The starting design is an antibody Fv that sits against a patch of loops and short helices, with a neighbouring strand, on RsxG, an electron transport complex subunit from Gammaproteobacteria. Nothing here was measured: the structures and the outcomes are all computed predictions.

Target sequence: AYLATKNGEPTAIAIESIAPDGYNGEIKVITGIDNQGNILGTRVLSHQETPGLGDKIDLRVTDWILSFTGKQVTENNWNSWKVRKDGGDFDQFTGATITPRAVVKVVRNTV

Starting design: VH: QVQLVQSGAEVKKPGASVKVSCKASGYTFLNDAIHWVRQAPGQGLEWIGKIDPLFGETHFNQKFEDRATLTVDRSTSTVYMELSSLRSEDTAVYYCAKVAHMFLGYWGQGTTVTVSS VL: DIQMTQSPSSLSASVGDRVTITCRTSGNIYGSLAWYQQKPGKAPKLLIYNADTLLDAVPSRFSGSGSGTDYTLTISSLQPEDFATYYCQHNVRLPYTFGGGTKVEIK

Modelled complex:
């Protein structure tokens, strides 16, 4: 975890986490969270997902990873933290549901 | 409702630079990237690049990488696209756009850039 | 870069006709294809994403299909307001590329 401060006061934390259940193995993610629990940003640090399918988690491919910015996880919205195929609010990819499911789950659990 | 409002038409000479603005509203500016696409007269569409305004991270079509610059002014929710070393072939309408469902769902009105002597 | 080849480059049709536009790609894009409509002097408008999913407010006479490297846009009963140029586009990797466009003219 990495701590951010402003004028000497803690304002945010950056957490590295691992989704063990990617299609082709582990997906390493970093998530920035403010002191109110809002996600400041999320990025994929490493993955081995298939080009053209699951690699859409990478900002070098699509903007999908930006869909977490500005969101919170609460008791009231926990069940919305799934891909749309599973009844949640996050897009899955054409032909690839396992990869985005794994990333949504790890981000939800980190915050 | 998402709106992207671009700066007005520009006339430039070969060798000059042009800077086109794109002011975003109707969503949280820092939460999404802005893409740039151009269209020469009577021609198809060409993707130039994108910027993530949160961190300023950019990605470019290799064709433009050495001449295009994308920047952001977070205080005004505005992205700028600058193209340097202009040629007559750069005459085009330049669009900014924001994704919907990972495709370009919201577009600015376009900015005509004319490069002539 | 993935090349996108549209055909035909232009066509003329009558109101009520069925119109089919094709987009062929140089590599598999796994259904990650959008169709755009552009009227003269206007920005492109996204009609269809992920090959076959219509955006809200897009009339049901528009449909998309295809897989792999071959995709089609169909207008089942052409209307006067469908005069436009249509573009396909992929998002499987950067740079995104567009087809060359298909201009649809109403007789």
């Amino acid at each position: 975890a990495y701590l951010a401060t402003k004028n000497g006061e803690p304002t945010a934390i950056a957490i590295e986490s691992i989704a063990p259940d990617g299609y082709n193995g582990e997906i390493k993610v970093i998530t920035g969270i403010d002191n109110q629990g809002n996600i400041l940003g999320t990025r994929v640090l490493s993955h081995q997902e298939t080009p053209g399918l699951g690699d859409k988690i990478d900002l070098r491919v699509t903007d999908w990873i930006l869909s977490f910015t500005g969101k919170q996880v609460t008791e009231n919205n926990w069940n919305s933290w799934k891909v749309r195929k599973d009844g949640g609010d996050f897009d899955q990819f054409t032909g690839a549901t396992i990869t985005p499911r794994a990333v949504v789950k790890v981000v939800r659990n980190t915050v | 409702q998402v709106q992207l409002v671009q700066s007005g038409a520009e006339v430039k000479k070969p060798g000059a630079s042009v800077k086109v603005s794109c002011k975003a509203s109707g969503y949280t500016f820092l939460n999404d990237a802005i893409h740039w696409v151009r269209q020469a007269p009577g021609q198809g569409l060409e993707w130039i690049g994108k910027i993530d305004p949160l961190f300023g991270e950019t990605h470019f079509n290799q064709k433009f990488e050495d001449r295009a610059t994308l920047t952001v002014d977070r205080s005004t929710s505005t992205v700028y696209m600058e193209l340097s070393s202009l040629r007559s072939e750069d005459t085009a309408v330049y669009y900014c756009a924001k994704v919907a469902h990972m495709f370009l769902g919201y577009w600015g009105q376009g900015t005509t850039v004319t490069v002539s002597s | 870069d993935i090349q996108m080849t549209q055909s035909p480059s232009s066509l003329s049709a009558s109101v009520g006709d069925r119109v089919t536009i094709t987009c062929r790609t140089s590599g598999n894009i796994y259904g990650s294809l959008a169709w755009y409509q552009q009227k003269p002097g206007k920005a492109p408008k996204l009609l269809i994403y992920n090959a076959d999913t219509l955006l809200d407010a897009v009339p049901s006479r528009f449909s998309g299909s295809g897989s792999g490297t071959d995709y089609t846009l169909t207008i089942s009963s052409l209307q006067p307001e469908d005069f436009a140029t249509y573009y396909c586009q992929h998002n499987v990797r950067l740079p995104y590329t567009f087809g060359g466009g298909t201009k649809v003219e109403i007789k």

HC and LC denote the binder's heavy and light chains, and numbering runs sequentially along each chain rather than following an antibody scheme.

On the heavy-chain side, HC H35, K50 and V99 gather around target D63, while HC D52, F55 and E57 meet target R43. HC H59 lies against target L59 and R60, HC M102 against target W64 and F93, and HC N31 against target T69. On the light-chain side, LC L94 and Y96 engage target R60 and V61, respectively. LC Y30 covers target G52 and L53, LC S32 hydrogen-bonds to target K56, and LC N50 to target T94.

Each variant is built from the best design so far, called the reference, and compared with it.

## Variant 1: LC L94V

LC L94, in CDR-L3, rests against target R60. With LC L94V, predicted binding comes out far weaker than for the reference, which remains the starting design.

The variant cannot be placed on the target with confidence, so there are no new contacts to read. Arginine has a hydrocarbon stem that a nonpolar side chain can lean on, and valine, shorter and branched closer to the backbone, may fit it less well than leucine.

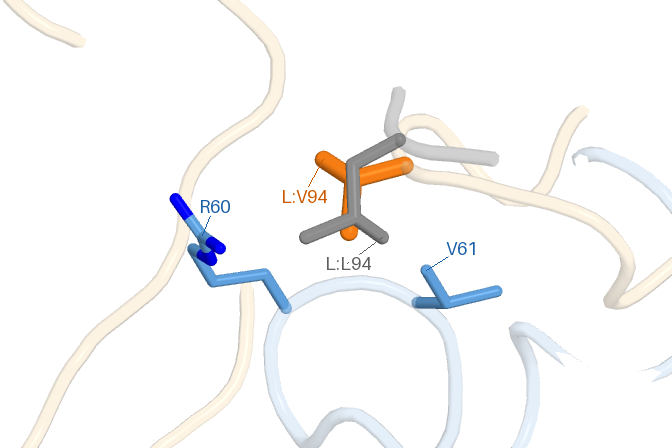
LC L94V beside target R60 and V61, with the old side chain in gray, the new one in orange and target residues in blue. Here and below, any dashes link polar atoms that lie close in one sampled model; the text follows the consensus of the predictions, so the two can differ.

## Variant 2: HC V99A

HC V99, in CDR-H3, presses against target D63. For the HC V99A variant, the interface is predicted to bind better, and this becomes the reference.

Alanine still contacts target D63. A plausible reading is that the smaller group leaves this carboxylate more room to settle between its polar partners, HC H35 and K50.

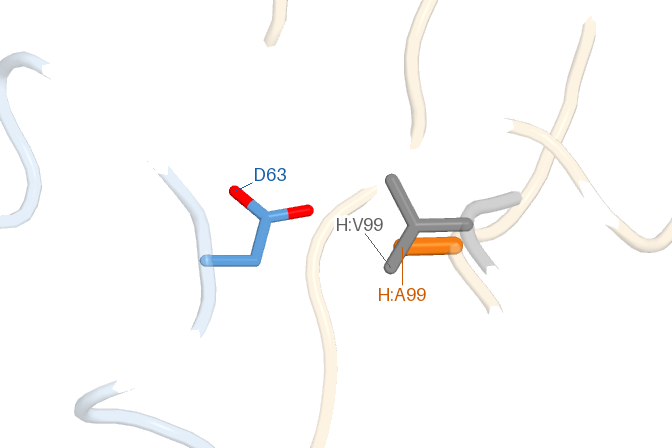
HC V99A next to target D63.

## Variant 3: LC L94I

The leucine against target R60 is exchanged for its isomer. Under LC L94I, the interface is expected to become much weaker, and the substitution is dropped.

No reliable bound arrangement emerges. Isoleucine matches leucine in size and is similarly nonpolar, but branches at the beta carbon as valine does, which suggests that shape matters here.

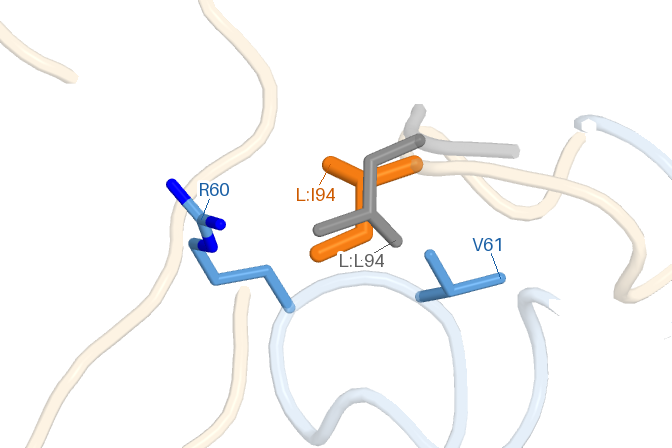
LC L94I with target R60 and V61.

## Variant 4: HC D32Y

HC D32, in CDR-H1, holds a negative charge close to that of target D63. For HC D32Y, the computed call is far worse, so the aspartate stays.

The complex is too uncertain to inspect. Removing a like-charge pair should in principle help, so the bulk of tyrosine may cost more than the relief is worth, or the aspartate may support its own loop.

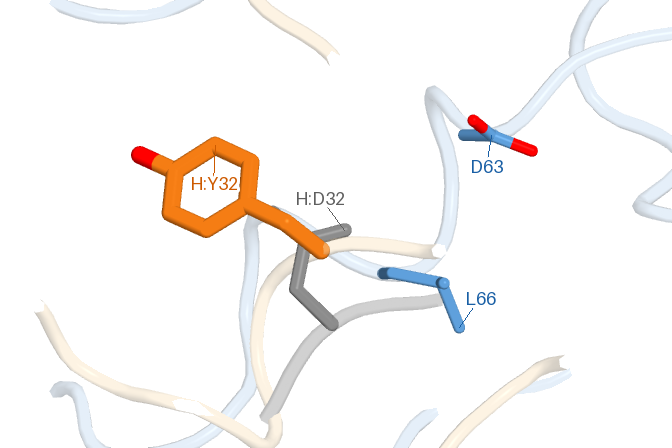
HC D32Y near target D63 and L66.

## Variant 5: HC N31H

HC N31, also in CDR-H1, lies against target T69. With HC N31H, modelled binding comes out about equal to the reference, which is unchanged.

Histidine keeps the contact with target T69 and extends to target G70. Touching more of this loop evidently need not improve the prediction.

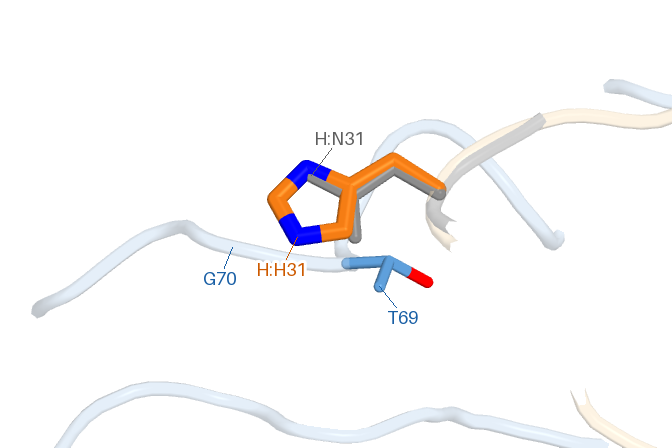
HC N31H alongside target T69 and G70.

## Variant 6: LC N91L

LC N91, in CDR-L3, only grazes target K56, V61 and T62. For the LC N91L variant, the interface is predicted to bind far worse, and asparagine is retained.

There is no trustworthy placement, and the faint original contacts do not explain so large a loss. Perhaps the small polar amide helps organise CDR-L3 in a way that leucine cannot.

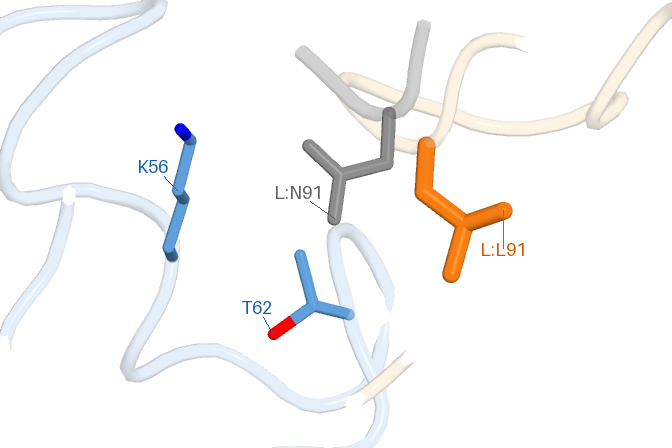
LC N91L near target K56 and T62.

## Variant 7: LC R93Q

LC R93, further along CDR-L3, brushes target V61. Under LC R93Q, the modelled interface becomes neither stronger nor weaker, and the reference stands.

Glutamine makes the same marginal contact, so the positive charge here seems to contribute little.

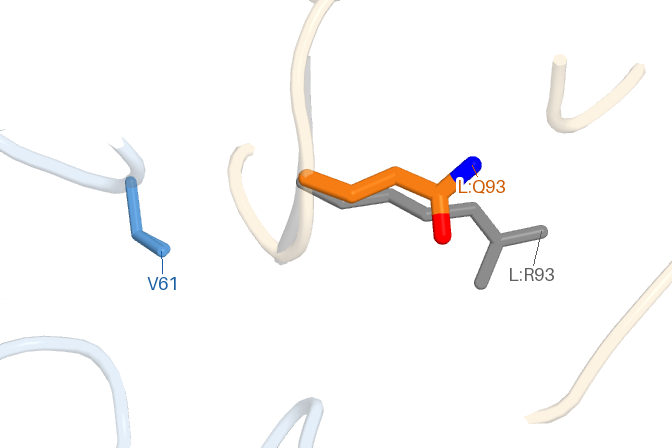
LC R93Q beside target V61.

## Variant 8: LC D52N

LC D52, in CDR-L2, makes no consistent contact with the target. For LC D52N, the predicted call is no real difference, and the substitution is not kept.

Asparagine likewise finds no lasting partner, as fits a position outside the binding surface.

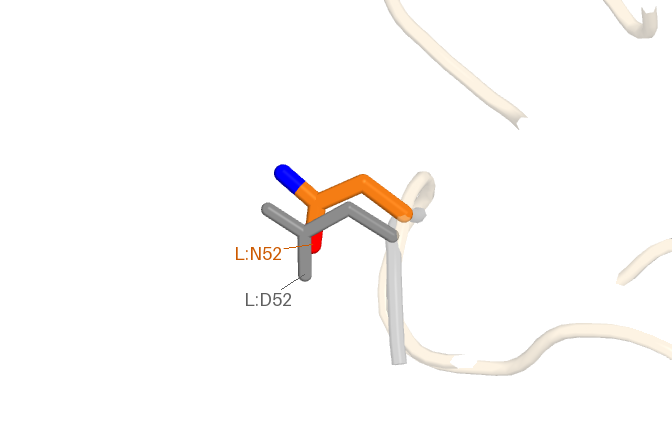
LC D52N, with no target residue close enough to be drawn.

## Variant 9: HC F55I + LC N50M

HC F55, in CDR-H2, lies against target R43, and in the current reference LC N50, in CDR-L2, rests on target T94. With HC F55I + LC N50M, predicted binding comes out far weaker than for the reference. Neither substitution is carried forward.

The binder's position is left unresolved. A flat aromatic ring suits arginine, and a small amide suits threonine's hydroxyl, so either loss could matter. The pair does not tell us which.

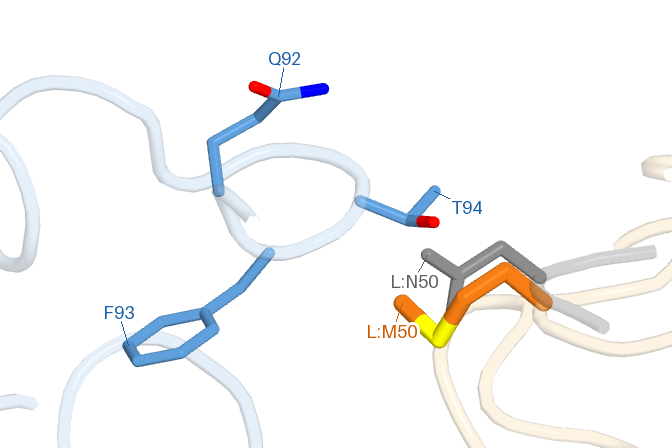
LC N50M with target Q92, F93 and T94.

## Variant 10: HC N31Y

The asparagine against target T69 now gives way to tyrosine. For the HC N31Y variant, the interface is expected to bind about as well as before, leaving the reference in place.

Like histidine, tyrosine contacts target T69 and G70. The position appears to have room for a ring without gaining much from one.

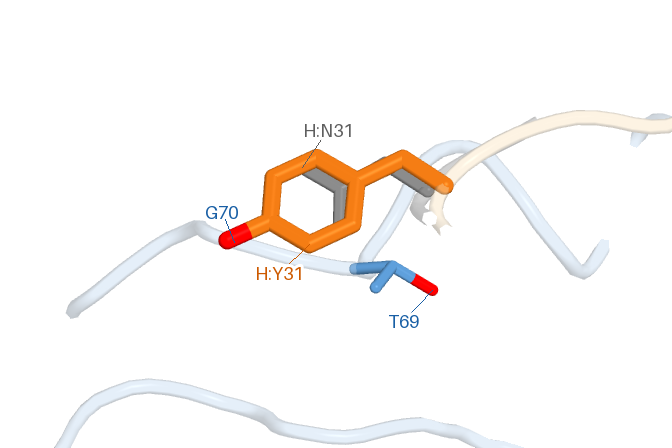
HC N31Y beside target T69 and G70.

## Variant 11: LC L94Y

A large aromatic side chain replaces the leucine that leans on target R60. Under LC L94Y, the interface is predicted to become far weaker, and leucine stays.

No dependable complex is obtained. Smaller, equal-sized and larger replacements have now all fared badly, suggesting a site that fits leucine's particular length and branching.

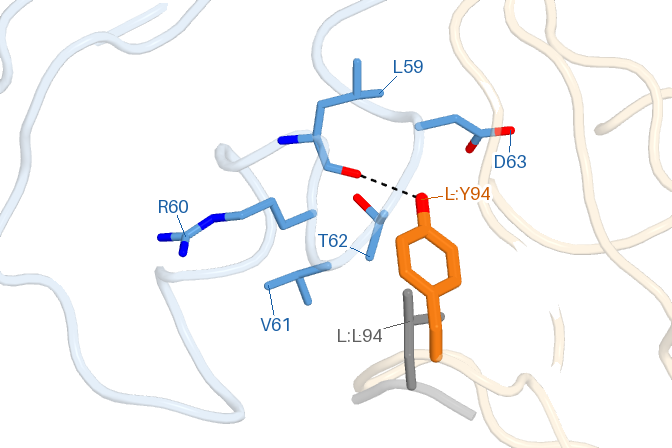
LC L94Y with target L59, R60, V61, T62 and D63.

## Variant 12: HC D52A

HC D52, in CDR-H2, forms a salt bridge with target R43. For HC D52A, the computed call is better, and the reference now carries HC D52A + HC V99A.

Alanine only skims target R43, L59 and L66, while HC E57 gains contact with target L59. Since HC E57 also pairs with target R43, the aspartate may have been redundant. Stripping water from a charge is costly, and a methyl group may better suit a spot bordered by leucines.

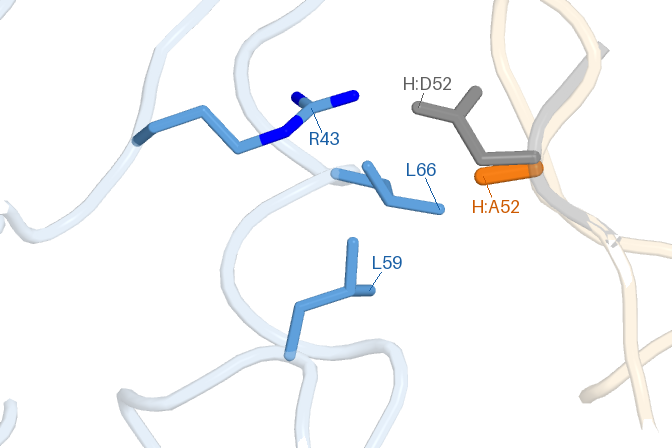
HC D52A among target R43, L59 and L66.

## Variant 13: LC L94I

Isoleucine is tried on the updated reference, where LC L94 still rests against target R60. With LC L94I, computed binding comes out far weaker than for the reference, and the substitution is set aside.

This time the contacts can be read: isoleucine hardly reaches target R60. HC A99 loses contact with target D63, HC M102 with target T62, and the LC Y30 backbone loses its hydrogen bond to target T94. In exchange, HC N31 hydrogen-bonds to the target T69 backbone and LC Y96 settles against target V61. Such scattered changes suggest that a local misfit shifts the whole Fv.

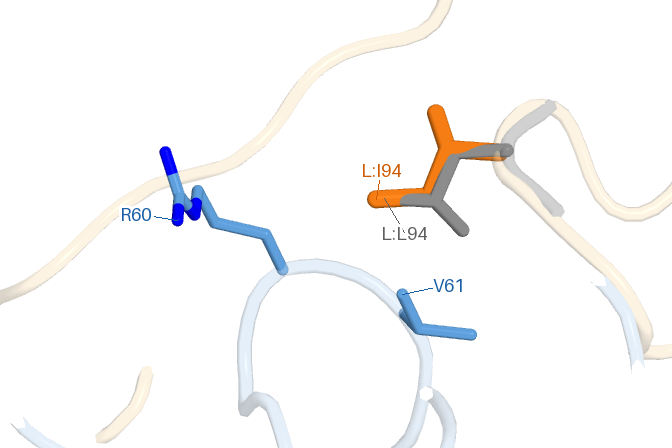
LC L94I next to target R60 and V61.

## Variant 14: HC N31H + HC T58K

HC N31 touches target T69, whereas HC T58, in CDR-H2, has no persistent target contact. For the HC N31H + HC T58K variant, the interface is predicted to bind better, and both substitutions join the reference.

Histidine stays against target T69, and lysine finds no regular partner. Around target T94, LC N50 trades packing for a hydrogen bond, while those from the LC Y30 backbone and LC S32 disappear. These contacts do not clearly explain the gain. HC N31H alone was neutral on an earlier reference, and HC T58K has not been tested alone, so neither can take the credit.

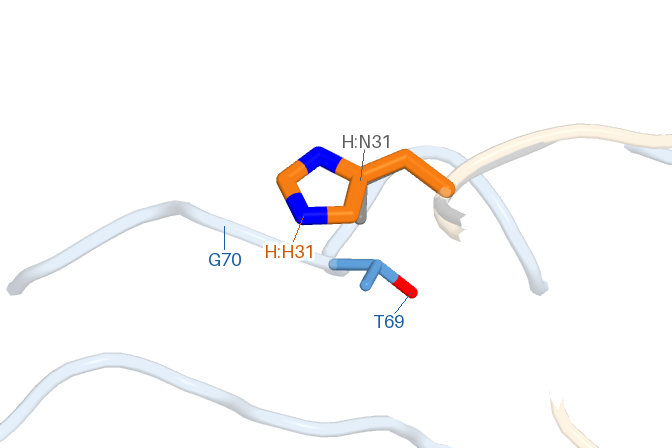
HC N31H with target T69 and G70.

## Variant 15: HC K50F + LC Y96F

HC K50, in CDR-H2, forms a salt bridge with target D63 and a hydrogen bond to the target L59 backbone. LC Y96, in CDR-L3, hydrogen-bonds to the target V61 backbone. Under HC K50F + LC Y96F, the interface is expected to become much weaker, and the pair is discarded.

No convincing binding position is found. Phenylalanine offers neither lysine's charge nor tyrosine's hydroxyl, so lost polar anchoring is the likely cause, though each substitution's share is unknown.

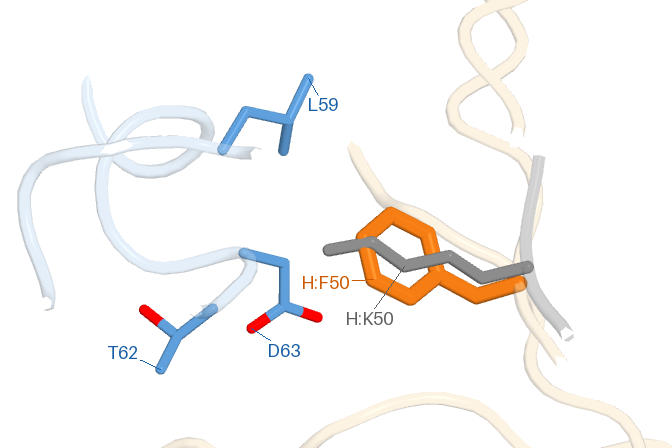
HC K50F near target L59, T62 and D63.

## Variant 16: HC L54N + HC H59G

Both positions are in CDR-H2: HC L54 lightly touches target L40, G41 and R43, and HC H59 lies across target L59 and R60. For HC L54N + HC H59G, the predicted call is far worse, and the reference holds.

The bound geometry is again uncertain. Glycine removes a packing ring and loosens the backbone, while asparagine makes a nonpolar spot polar. Either or both could be responsible.

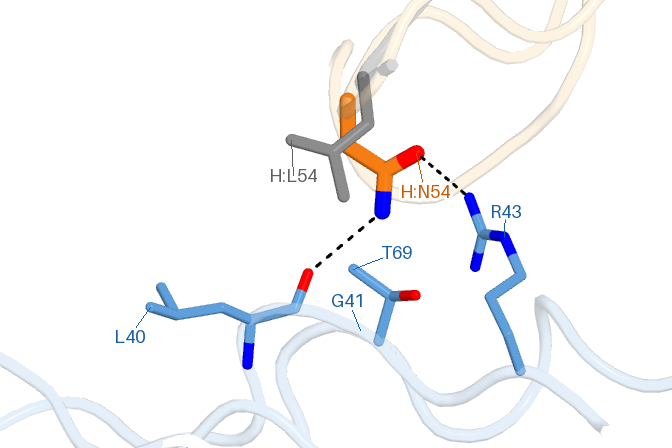
HC L54N with target L40, G41, R43 and T69.

## Variant 17: HC D32Y

In the present reference, HC D32 still sits near the like charge of target D63. With HC D32Y, modelled binding comes out weaker than for the reference, so aspartate is kept.

Tyrosine makes only glancing contact with target L66. At target T94, the hydrogen bonds from the LC Y30 backbone and LC S32 return, and LC N50 reverts from hydrogen bonding to packing. The loss is milder than in variant 4, but both are consistent with a ring that adds bulk and little useful contact.

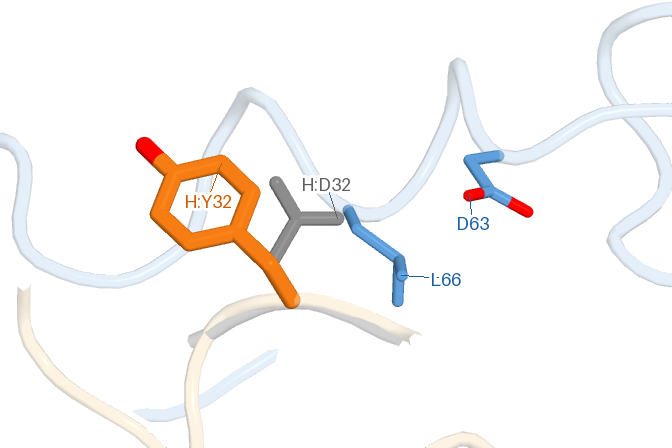
HC D32Y beside target D63 and L66.

## Variant 18: HC H35R

HC H35, in CDR-H1, hydrogen-bonds to target D63. For the HC H35R variant, the interface is predicted to bind far worse, and histidine remains.

The Fv cannot be positioned reliably. Arginine often pairs well with aspartate, but here it may be too long, and it would add positive charge where HC K50 already supplies one.

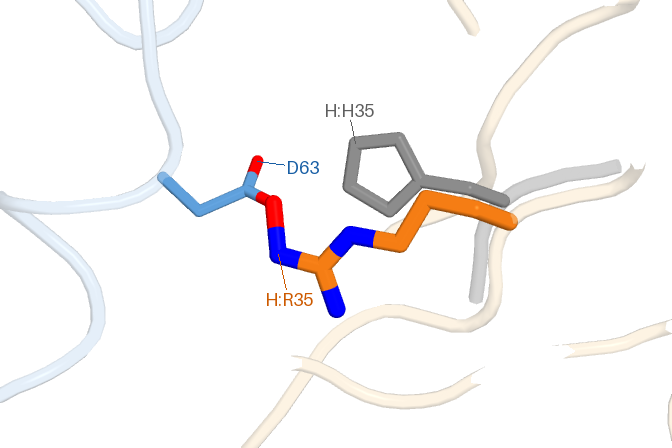
HC H35R next to target D63.

## The final design and what the target favors

The best design is variant 14, which carries HC N31H + HC D52A + HC T58K + HC V99A and an unchanged light chain. It is predicted to bind far better than the start, with moderate confidence in the modelled interface.

Final design: VH: QVQLVQSGAEVKKPGASVKVSCKASGYTFLHDAIHWVRQAPGQGLEWIGKIAPLFGEKHFNQKFEDRATLTVDRSTSTVYMELSSLRSEDTAVYYCAKAAHMFLGYWGQGTTVTVSS VL: DIQMTQSPSSLSASVGDRVTITCRTSGNIYGSLAWYQQKPGKAPKLLIYNADTLLDAVPSRFSGSGSGTDYTLTISSLQPEDFATYYCQHNVRLPYTFGGGTKVEIK

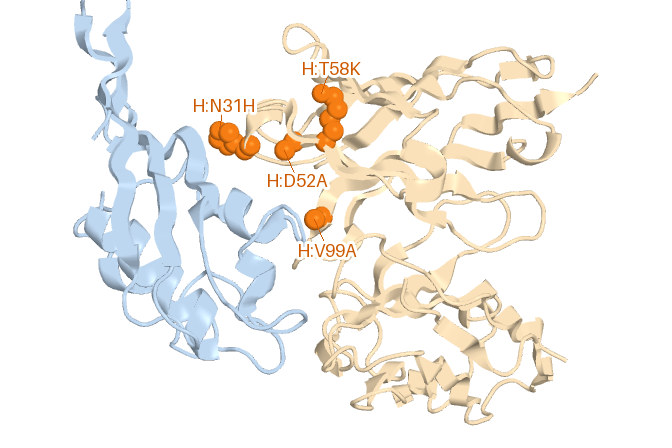
The whole final complex, with the target in pale blue, the binder in pale orange and the side chains that differ from the start as orange spheres.

The predictions favor a closely fitted grip on the target stretch from L59 to D63. Around target D63, that means histidine at HC 35, lysine at HC 50 and a small alanine at HC 99. Target R60 is best met by leucine at LC 94. HC H59 and the backbone hydrogen bond from LC Y96 also look worth keeping, although they, like HC K50, were changed only in pairs.

At target R43, the favored arrangement is alanine at HC 52 beside the retained aromatic HC F55 and acidic HC E57. The target loop from D91 to T94 is met by hydrogen bonds from HC H101 and LC N50 and by the nonpolar HC M102, while LC Y30 and S32 hold target G52, L53 and K56. None of these retained residues was tested alone.

The predictions tolerate rings at HC 31 and neutral amides at LC 52 and LC 93. They disfavor valine, isoleucine or tyrosine at LC 94, leucine at LC 91, tyrosine at HC 32 and arginine at HC 35. Near target D63 especially, they favor a compact side chain over a bulkier one, even when the bulkier one seems a better match in charge.